User: How can a binder cover a helix whose small nonpolar face is bordered by both positive and negative charges? That is the problem posed by a DUF4258 domain-containing protein from Candidatus Diapherotrites.

Target: MQTVCWTAHAQLRFAEKAAKYGINYGDIEMEVVRQKVRLREPGKDKFKTIFKVLNCFLTVVKVERKNLVHVLTLWESNENEVNKWRKTVK

Starting nanobody: QVQLVESGGGLVQAGGSLRLSCAASGRPISNYYLGWFRQAPGKERDIVAAIGGSGSGTYYADSVKGRFTISRDNAKNTVYLQMNSLKPEDTAVYYCNADKYEGNSLDYEDSWGQGTQVTVSS

Predicted structure:
Amino acid sequence: MQTVCWTAHAQLRFAEKAAKYGINYGDIEMEVVRQKVRLREPGKDKFKTIFKVLNCFLTVVKVERKNLVHVLTLWESNENEVNKWRKTVK
Amino acid sequence: QVQLVESGGGLVQAGGSLRLSCAASGRPISNYYLGWFRQAPGKERDIVAAIGGSGSGTYYADSVKGRFTISRDNAKNTVYLQMNSLKPEDTAVYYCNADKYEGNSLDYEDSWGQGTQVTVSS
């Protein structure tokens, strides 16, 4: 079981999405650990995950450690990211 | 660059109220996403409340919903946190943050105040 930690910037990005869509931390943390779509990003141990929560798609950028995931930021997924999700998950 | 200075902290009895202010200078806050964070000794800094630009919504952590209210006055370039029904567990240093972020990237600019202490006695 991995612990999910959030940078201050990521917490603000979460707050924005929570205000807009009613998403909570648990919804995102479950998908970040599940990570059905996981893409390597430039940088050490840095990954993107793409997932659907409620009625929107979110992209999270994170750094992975042994028992820890550190969320750096998140945004509403663009069309290319949604398409990667559709090709992988469906 | 925006500079932020918090004020309004202090010692208050449980059940009491305080109003924190965050005065900004250097740039208008109207286009920033603004937040109040708090940090208790030995704990990480956690978001308490946030408010977006014009027409954006507000966010409150579950632990403060119904008790705290964030607001902004763009004409005074100031952000406020009204804290009512204060509890000992609200004791922390409170920080104001302004975050300017215009894209899907890891690049952003933010600014922090130096913090103001809030102590709630039982």
């Amino acid at each position: 079981m991995q612990t999910v930690c959030w940078t201050a910037h990521a917490q603000l990005r979460f707050a924005e999405k929570a205000a807009k869509y009613g998403i909570n931390y648990g919804d995102i943390e479950m998908e970040v650990v599940r990570q059905k779509v996981r893409l390597r990003e430039p940088g050490k141990d840095k990954f993107k995950t793409i997932f659907k929560v409620l009625n929107c798609f979110l992209t999270v950028v994170k750094v992975e450690r042994k028992n820890l995931v550190h969320v750096l930021t998140l945004w509403e997924s663009n069309e290319n990211e949604v398409n990667k999700w559709r090709k992988t998950v469906k | 660059q925006v500079q932020l200075v918090e004020s309004g902290g202090g010692l208050v009895q449980a059940g009491g109220s305080l109003r924190l202010s965050c005065a900004a200078s250097g740039r208008p806050i109207s286009n920033y996403y603004l937040g109040w964070f708090r940090q208790a000794p030995g704990k990480e800094r956690d978001i308490v409340a946030a408010i977006g630009g014009s027409g954006s919504g507000t966010y409150y952590a579950d632990s403060v919903k119904g008790r705290f209210t964030i607001s902004r006055d763009n004409a005074k370039n100031t952000v406020y946190l009204q804290m009512n029904s204060l509890k000992p567990e609200d004791t922390a240093v409170y920080y104001c943050n302004a975050d300017k972020y215009e894209g899907n990237s890891l690049d952003y600019e933010d600014s922090w105040g130096q913090g103001t202490q809030v102590t709630v006695s039982s």

Advisor: All binding effects here, like the structures behind them, are predicted rather than measured. Numbering is sequential along each chain, with no antibody scheme.

Initially, the binder's framework residues Phe37, Arg45, Ile47 and Trp112 meet target Ala8, Gln11 and Leu12. Its CDR1 and CDR2 loops lie further along that helix, while CDR3 reaches from target His9 to the neighbouring strands.

User: Tell me plainly whether A50M, Y59V and Y101S together help or harm binding.

Advisor: They harm predicted binding greatly. In CDR2, Ala50 grazes the helix and Tyr59 covers target Phe14, Ala15 and Ala18; in CDR3, Tyr101 meets target His9 and Arg13. The variant has no reliable pose, so lost aromatic packing is only a possible cause. The start remains the working design.

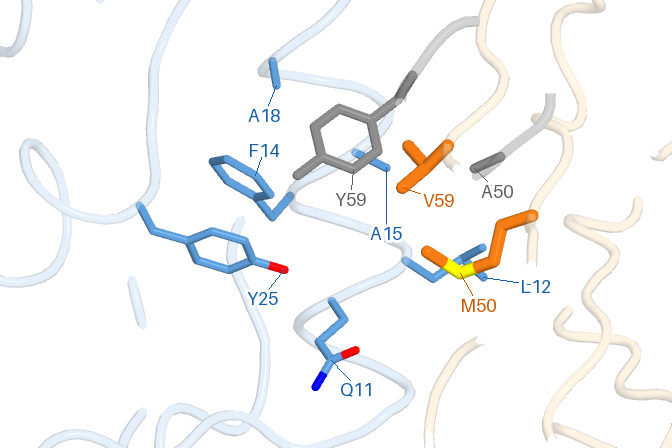
Y59V and A50M near target Leu12, Phe14, Ala15 and Ala18, with old side chains gray, new ones orange and target residues blue. Throughout, dashed lines are the polar contacts of just the one model drawn; some don't hold up in repeat predictions, and the text doesn't count them.

User: Is the interaction likely to be reinforced by Y33D, G55D and N104G?

Advisor: No, likely badly undermined. Beforehand, CDR1's Tyr33 rests on target Leu12 and Glu16, CDR3's Asn104 on target Trp75, and CDR2's Gly55 has no stable partner. The variant cannot be placed confidently, though added acid near target Glu16 might be repelled.

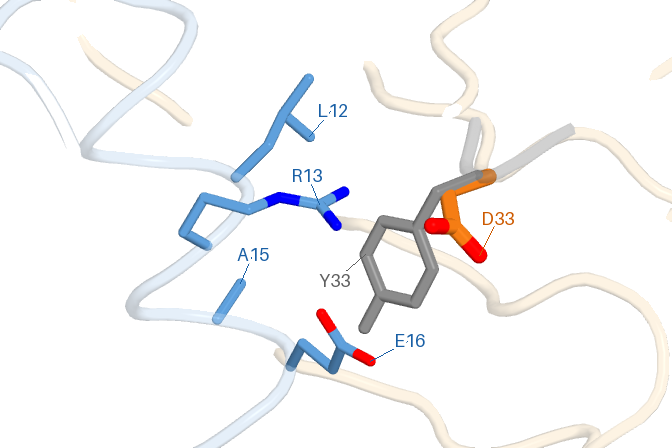
Y33D, overlaid on the earlier pose, near target Leu12 and Glu16.

User: What are G52F, S105T and L106E likely to do to binding?

Advisor: Likely enhance it. Where CDR2's Gly52 has no lasting contact, phenylalanine covers target Ala15, Glu16 and Ala19. In CDR3, Glu106 gives up some of leucine's packing but keeps target Val61 and forms a salt bridge with target Lys46. Binder Thr105, like serine, only brushes the strands. Added burial and charge pairing may both contribute, and all three edits enter the working design.

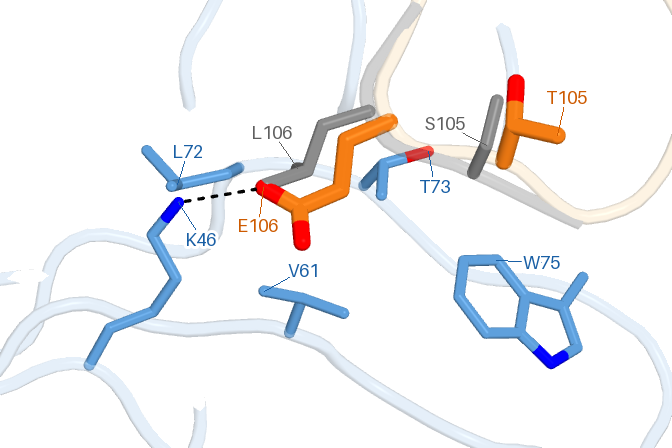
L106E and S105T near target Lys46, Val61, Thr73 and Trp75.

User: Are N104W, T105L and Y108K tolerated without loss of affinity?

Advisor: No, predicted affinity is lost. None of the new CDR3 side chains holds a contact, whereas Asn104 meets target Trp75 and Tyr108 meets target His9. Binder Tyr101 also leaves the helix, suggesting a wider disturbance of the loop.

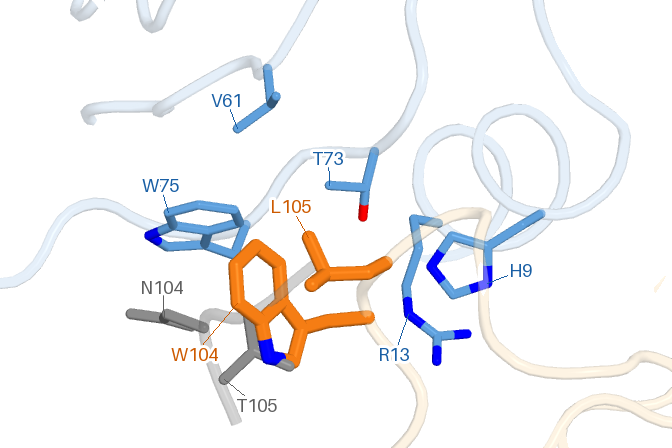
N104W and T105L near target Thr73 and Trp75, with the old binder overlaid on the new pose.

User: Consider D99H, N104V and Y108N. Do they raise, lower or preserve binding?

Advisor: They lower it sharply in the prediction. CDR3's His99 still touches target Leu12 but lacks aspartate's hydrogen bond to target His9. Binder positions 104 and 108 disengage, Tyr101 leaves that histidine, and Glu106 loses its salt bridge. The losses around target His9 plausibly add up.

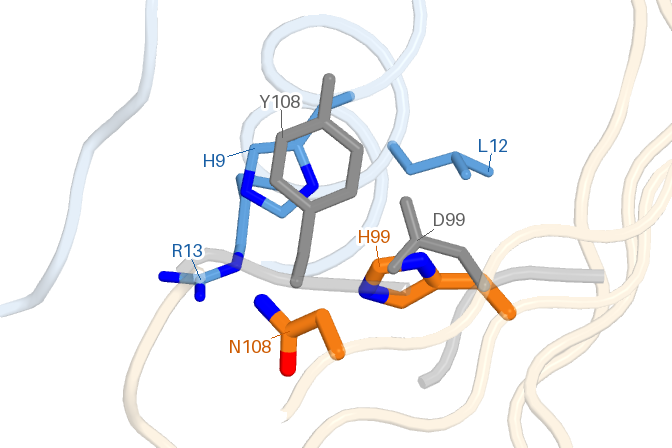
D99H and Y108N near target His9, Leu12 and Arg13.

User: What does G103E do to affinity?

Advisor: It raises predicted affinity. This CDR3 glycine has no steady partner, while glutamate forms salt bridges with target Arg13 and Lys17 and a hydrogen bond to the backbone of target Glu76. Binder Glu102 and Thr105 also gain backbone hydrogen bonds with that arginine. These gains apparently outweigh the like charge of nearby target Glu16. The edit joins the working design.

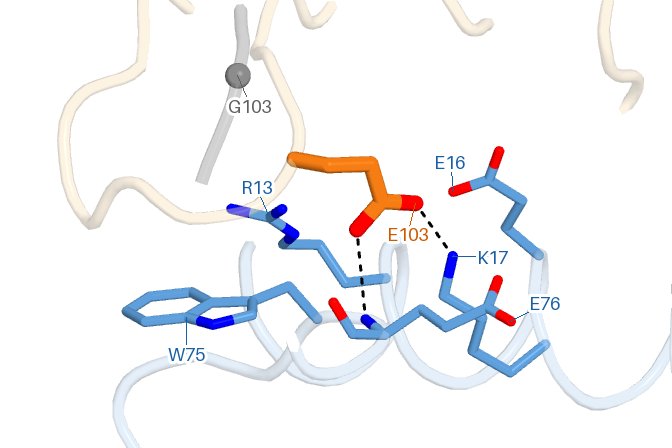
G103E near target Arg13, Glu16, Lys17 and Glu76.

User: Do T58I, Y101L and N104M help or harm binding?

Advisor: They are predicted to harm it. Binder Leu101 keeps target Arg13 but loses tyrosine's contact with target His9 and hydrogen bond to target Glu16. Binder Met104 touches target Trp75 and Asn78 without asparagine's bond to the target backbone. CDR2's position 58 stays marginal. Stripping polar groups from CDR3 may be the cost.

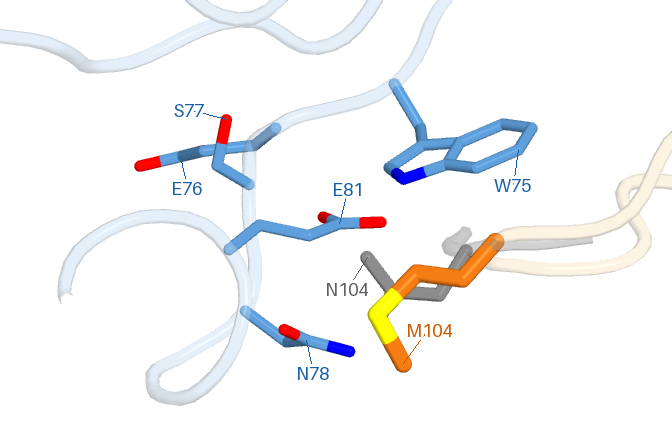
N104M near target Trp75, Glu76 and Asn78.

User: Are F52Y, D99E and Y108K likely to reinforce the interaction?

Advisor: No, they likely undermine it severely. Binder Tyr52 gains a hydrogen bond to the target backbone but loses phenylalanine's contacts with target Leu12 and Ala19. Binder Glu99 adds a salt bridge to target Arg13, and Lys108 still meets target His9. Elsewhere, binder Tyr101 loses packing and Glu103 loses target Lys17. The new polar contacts apparently fail to compensate.

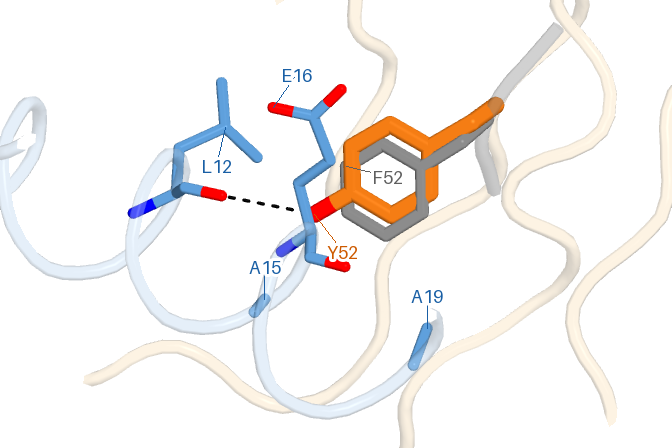
F52Y near target Leu12, Ala15, Glu16 and Ala19.

User: What's D110Q likely to do to binding?

Advisor: Likely nothing. CDR3's Asp110 has no persistent contact, and glutamine only skims target Ala8 and His9, as suits a peripheral position. The working design keeps aspartate.

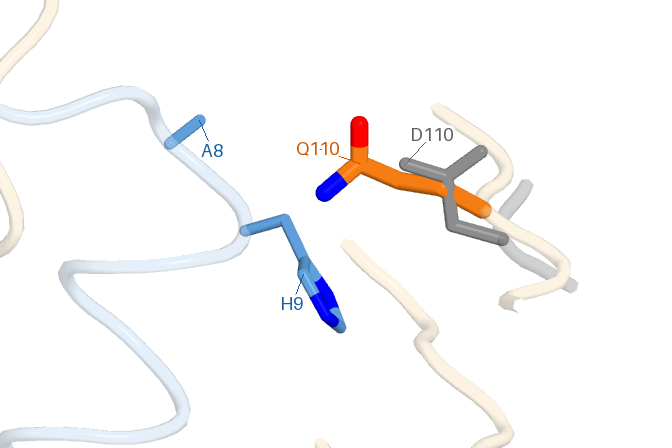
D110Q near target Ala8 and His9.

User: Are F52E, E103F and N104W tolerated without losing affinity?

Advisor: No, a large loss is predicted. They remove the binder's ring over target Ala15 and Ala19, its carboxylate by target Arg13 and Lys17, and its amide by target Glu76. No dependable pose emerges, but charge on a nonpolar patch and a ring among charges both look mismatched.

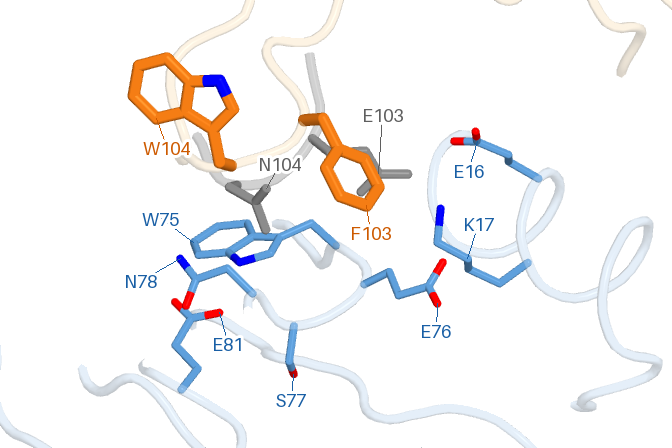
E103F and N104W near target Lys17, Trp75 and Glu76.

User: Consider Y33V, F52H and Y108L. Is binding raised, lowered or preserved?

Advisor: Predicted binding is lowered greatly. Binder His52 keeps only target Glu16 among phenylalanine's partners. Binder Val33 sits against the helix more fully than tyrosine, and Leu108 retains target His9, but binder Asp99 and Tyr101 lose their hold on that histidine. Uncovering the nonpolar face may be part of the penalty.

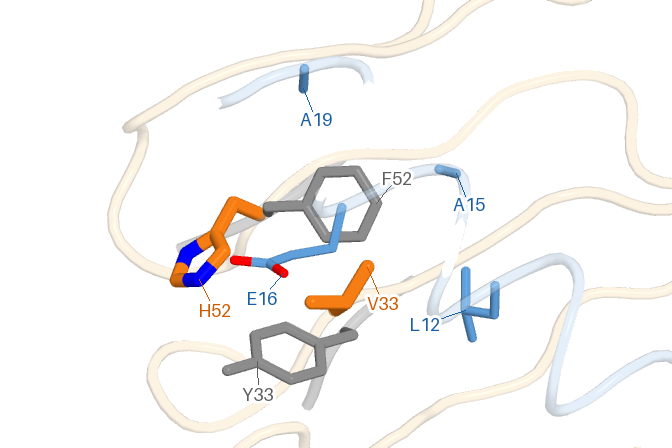
F52H and Y33V near target Leu12, Ala15, Glu16 and Ala19.

User: What do Y33H, D99E and N104G do to affinity?

Advisor: They raise computed affinity, though their own contacts hardly explain why. Binder His33 remains marginal, Glu99 keeps aspartate's contacts with target His9 and Leu12, and Gly104 gives up most of asparagine's. The benefit may be indirect, since binder Ser54 gains a hydrogen bond to target Glu16 and binder Tyr101 reaches target Leu12. All three enter the working design. D99E and N104G also appear in earlier losing trials, so a group's result need not apply to each member.

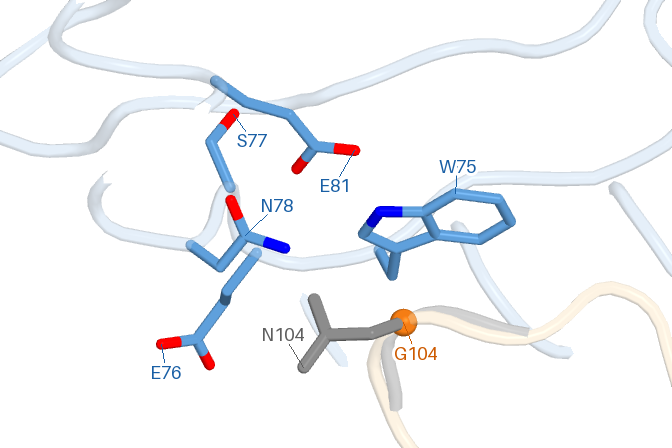
N104G near target Trp75, Glu76 and Asn78.

User: Tell me whether Y59L, Y101L and G104Y help or harm.

Advisor: They harm modelled binding severely. Binder Leu59 loses target Phe14, and Leu101 keeps only target Arg13 from tyrosine's broad footprint. Binder Tyr104 finds target Glu76 and Asn78, but binder Glu106 loses its salt bridge. Leucine may be unable to cover what the flat rings do.

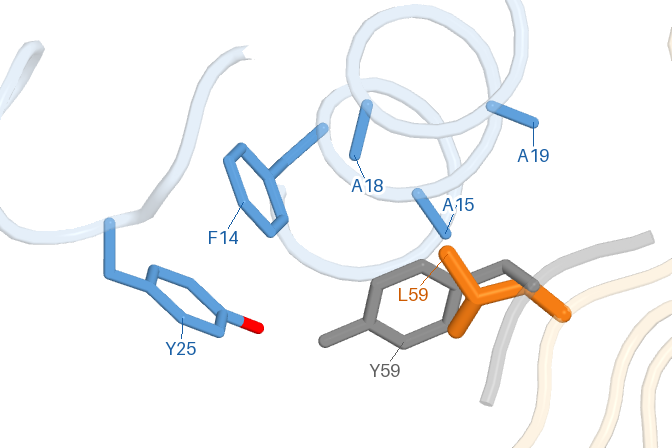
Y59L near target Phe14, Ala15 and Ala18.

User: Is the interaction likely to be reinforced by E99D, Y101Q and E106D?

Advisor: No, likely undermined. Binder Asp106 still pairs with target Lys46 but loses glutamate's packing against target Val61, Thr73 and Trp75. Binder Gln101 hydrogen-bonds to target His9 and Thr73 while leaving target Leu12 and Glu16. Binder Asp99 adds a salt bridge to target Arg13. Here polar gains seem not to replace lost packing.

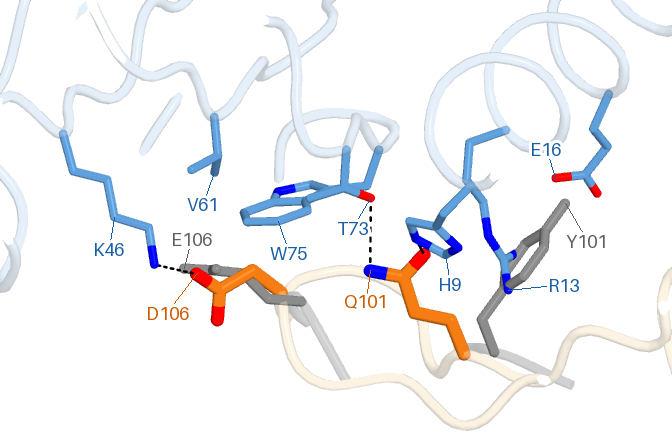
E106D and Y101Q near target His9, Arg13, Lys46 and Thr73.

User: What are S54T, Y59E and Y101L likely to do?

Advisor: Likely diminish binding greatly. They alter CDR2's Ser54, which bonds to target Glu16, and remove two tyrosines lying on the helix. The new contacts are too uncertain to read, though glutamate seems ill suited to target Phe14, Ala15 and Ala18.

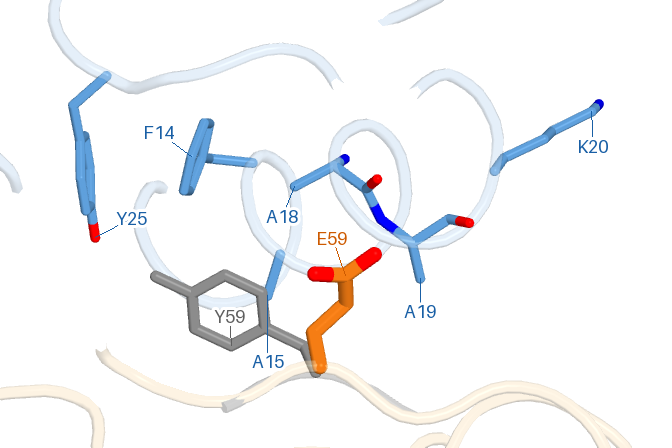
Y59E, overlaid on the earlier pose, near target Phe14, Ala15 and Ala18.

User: Can the binder take A50S, F52I and E103Q without loss of affinity?

Advisor: No, expected affinity falls steeply. Binder Ala50 only grazes target Leu12, but Phe52 covers the helix and Glu103 pairs with target Lys17. Losing both ring and charge could explain it, although there is no trustworthy pose to confirm this.

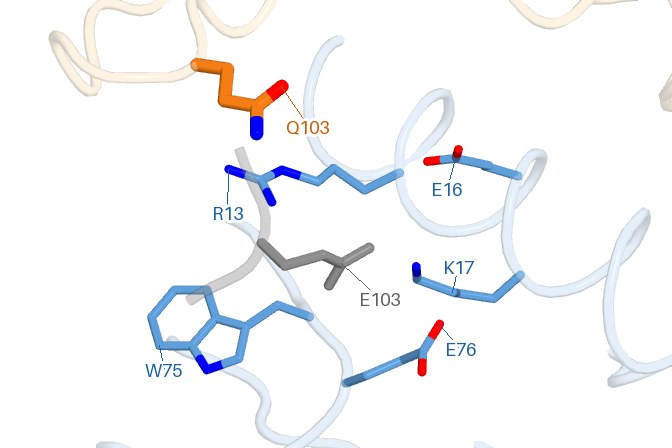
E103Q, overlaid on the earlier pose, near target Arg13, Lys17 and Trp75.

User: Consider H33R. Does it raise, lower or preserve binding?

Advisor: It preserves predicted binding. Arginine turns CDR1's glancing contact with target Glu16 into a salt bridge, but binder Ser54 loses its bond to the same residue, so the changes may cancel. The working design keeps histidine.

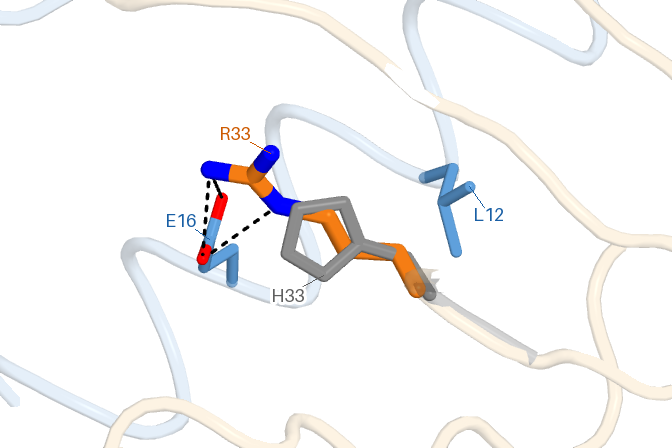
H33R near target Leu12 and Glu16.

User: What do Y59I, Y101W and T105V do to affinity?

Advisor: They lower predicted affinity. Binder Ile59 trades target Phe14 for Ala19. Binder Trp101 matches tyrosine's packing but lacks its hydrogen bond to target Glu16, while binder Val105 preserves the backbone bond with target Arg13. Either tyrosine replacement could contribute, as could contacts lost by binder Glu102 and Glu106.

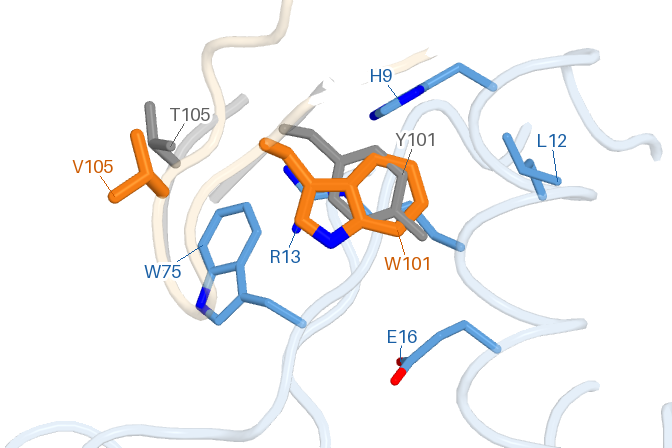
Y101W and T105V near target His9, Arg13 and Glu16.

User: Which design is best overall?

Advisor: The working design carrying Y33H, G52F, D99E, G103E, N104G, S105T and L106E. It is predicted to bind far better than the start, with a confidently modelled interface.

Its sequence: QVQLVESGGGLVQAGGSLRLSCAASGRPISNYHLGWFRQAPGKERDIVAAIFGSGSGTYYADSVKGRFTISRDNAKNTVYLQMNSLKPEDTAVYYCNAEKYEEGTEDYEDSWGQGTQVTVSS

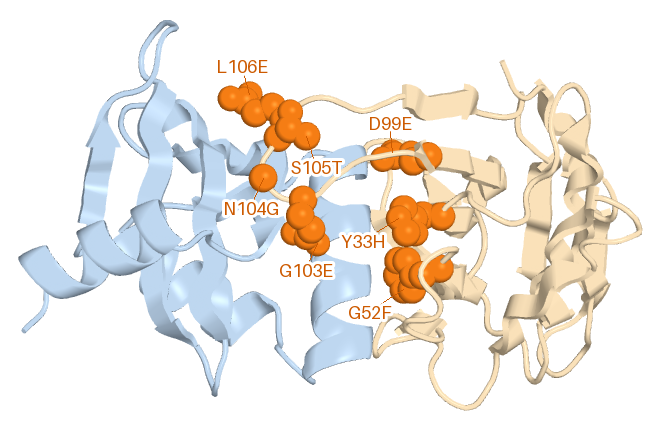
The final complex, with the target pale blue, the binder pale orange and side chains that differ from the start as orange spheres.

User: What does this target want from a binder?

Advisor: The predictions favor aromatic cover for the helix: binder Phe52 over target Leu12, Ala15 and Ala19, binder Tyr59 against target Phe14, and binder Tyr101 spanning target His9 to Glu16, with a hydrogen bond to the latter. Binder Tyr108 also meets target His9, and the unedited framework holds target Ala8 and Gln11.

Around that core, they favor CDR3 glutamates: Glu99 bonding to target His9, Glu103 pairing with target Lys17, and Glu106 pairing with target Lys46 while lying along the strands. Only G103E shows its benefit in isolation; the other preferences are inferred from grouped edits.

They favor avoiding smaller or charged replacements for those rings, and bulky residues at binder position 104, all of which appear only in losing combinations. Extra contacts at binder positions 33 and 110 bring no predicted gain alone, so a new interaction is best judged alongside whatever it displaces.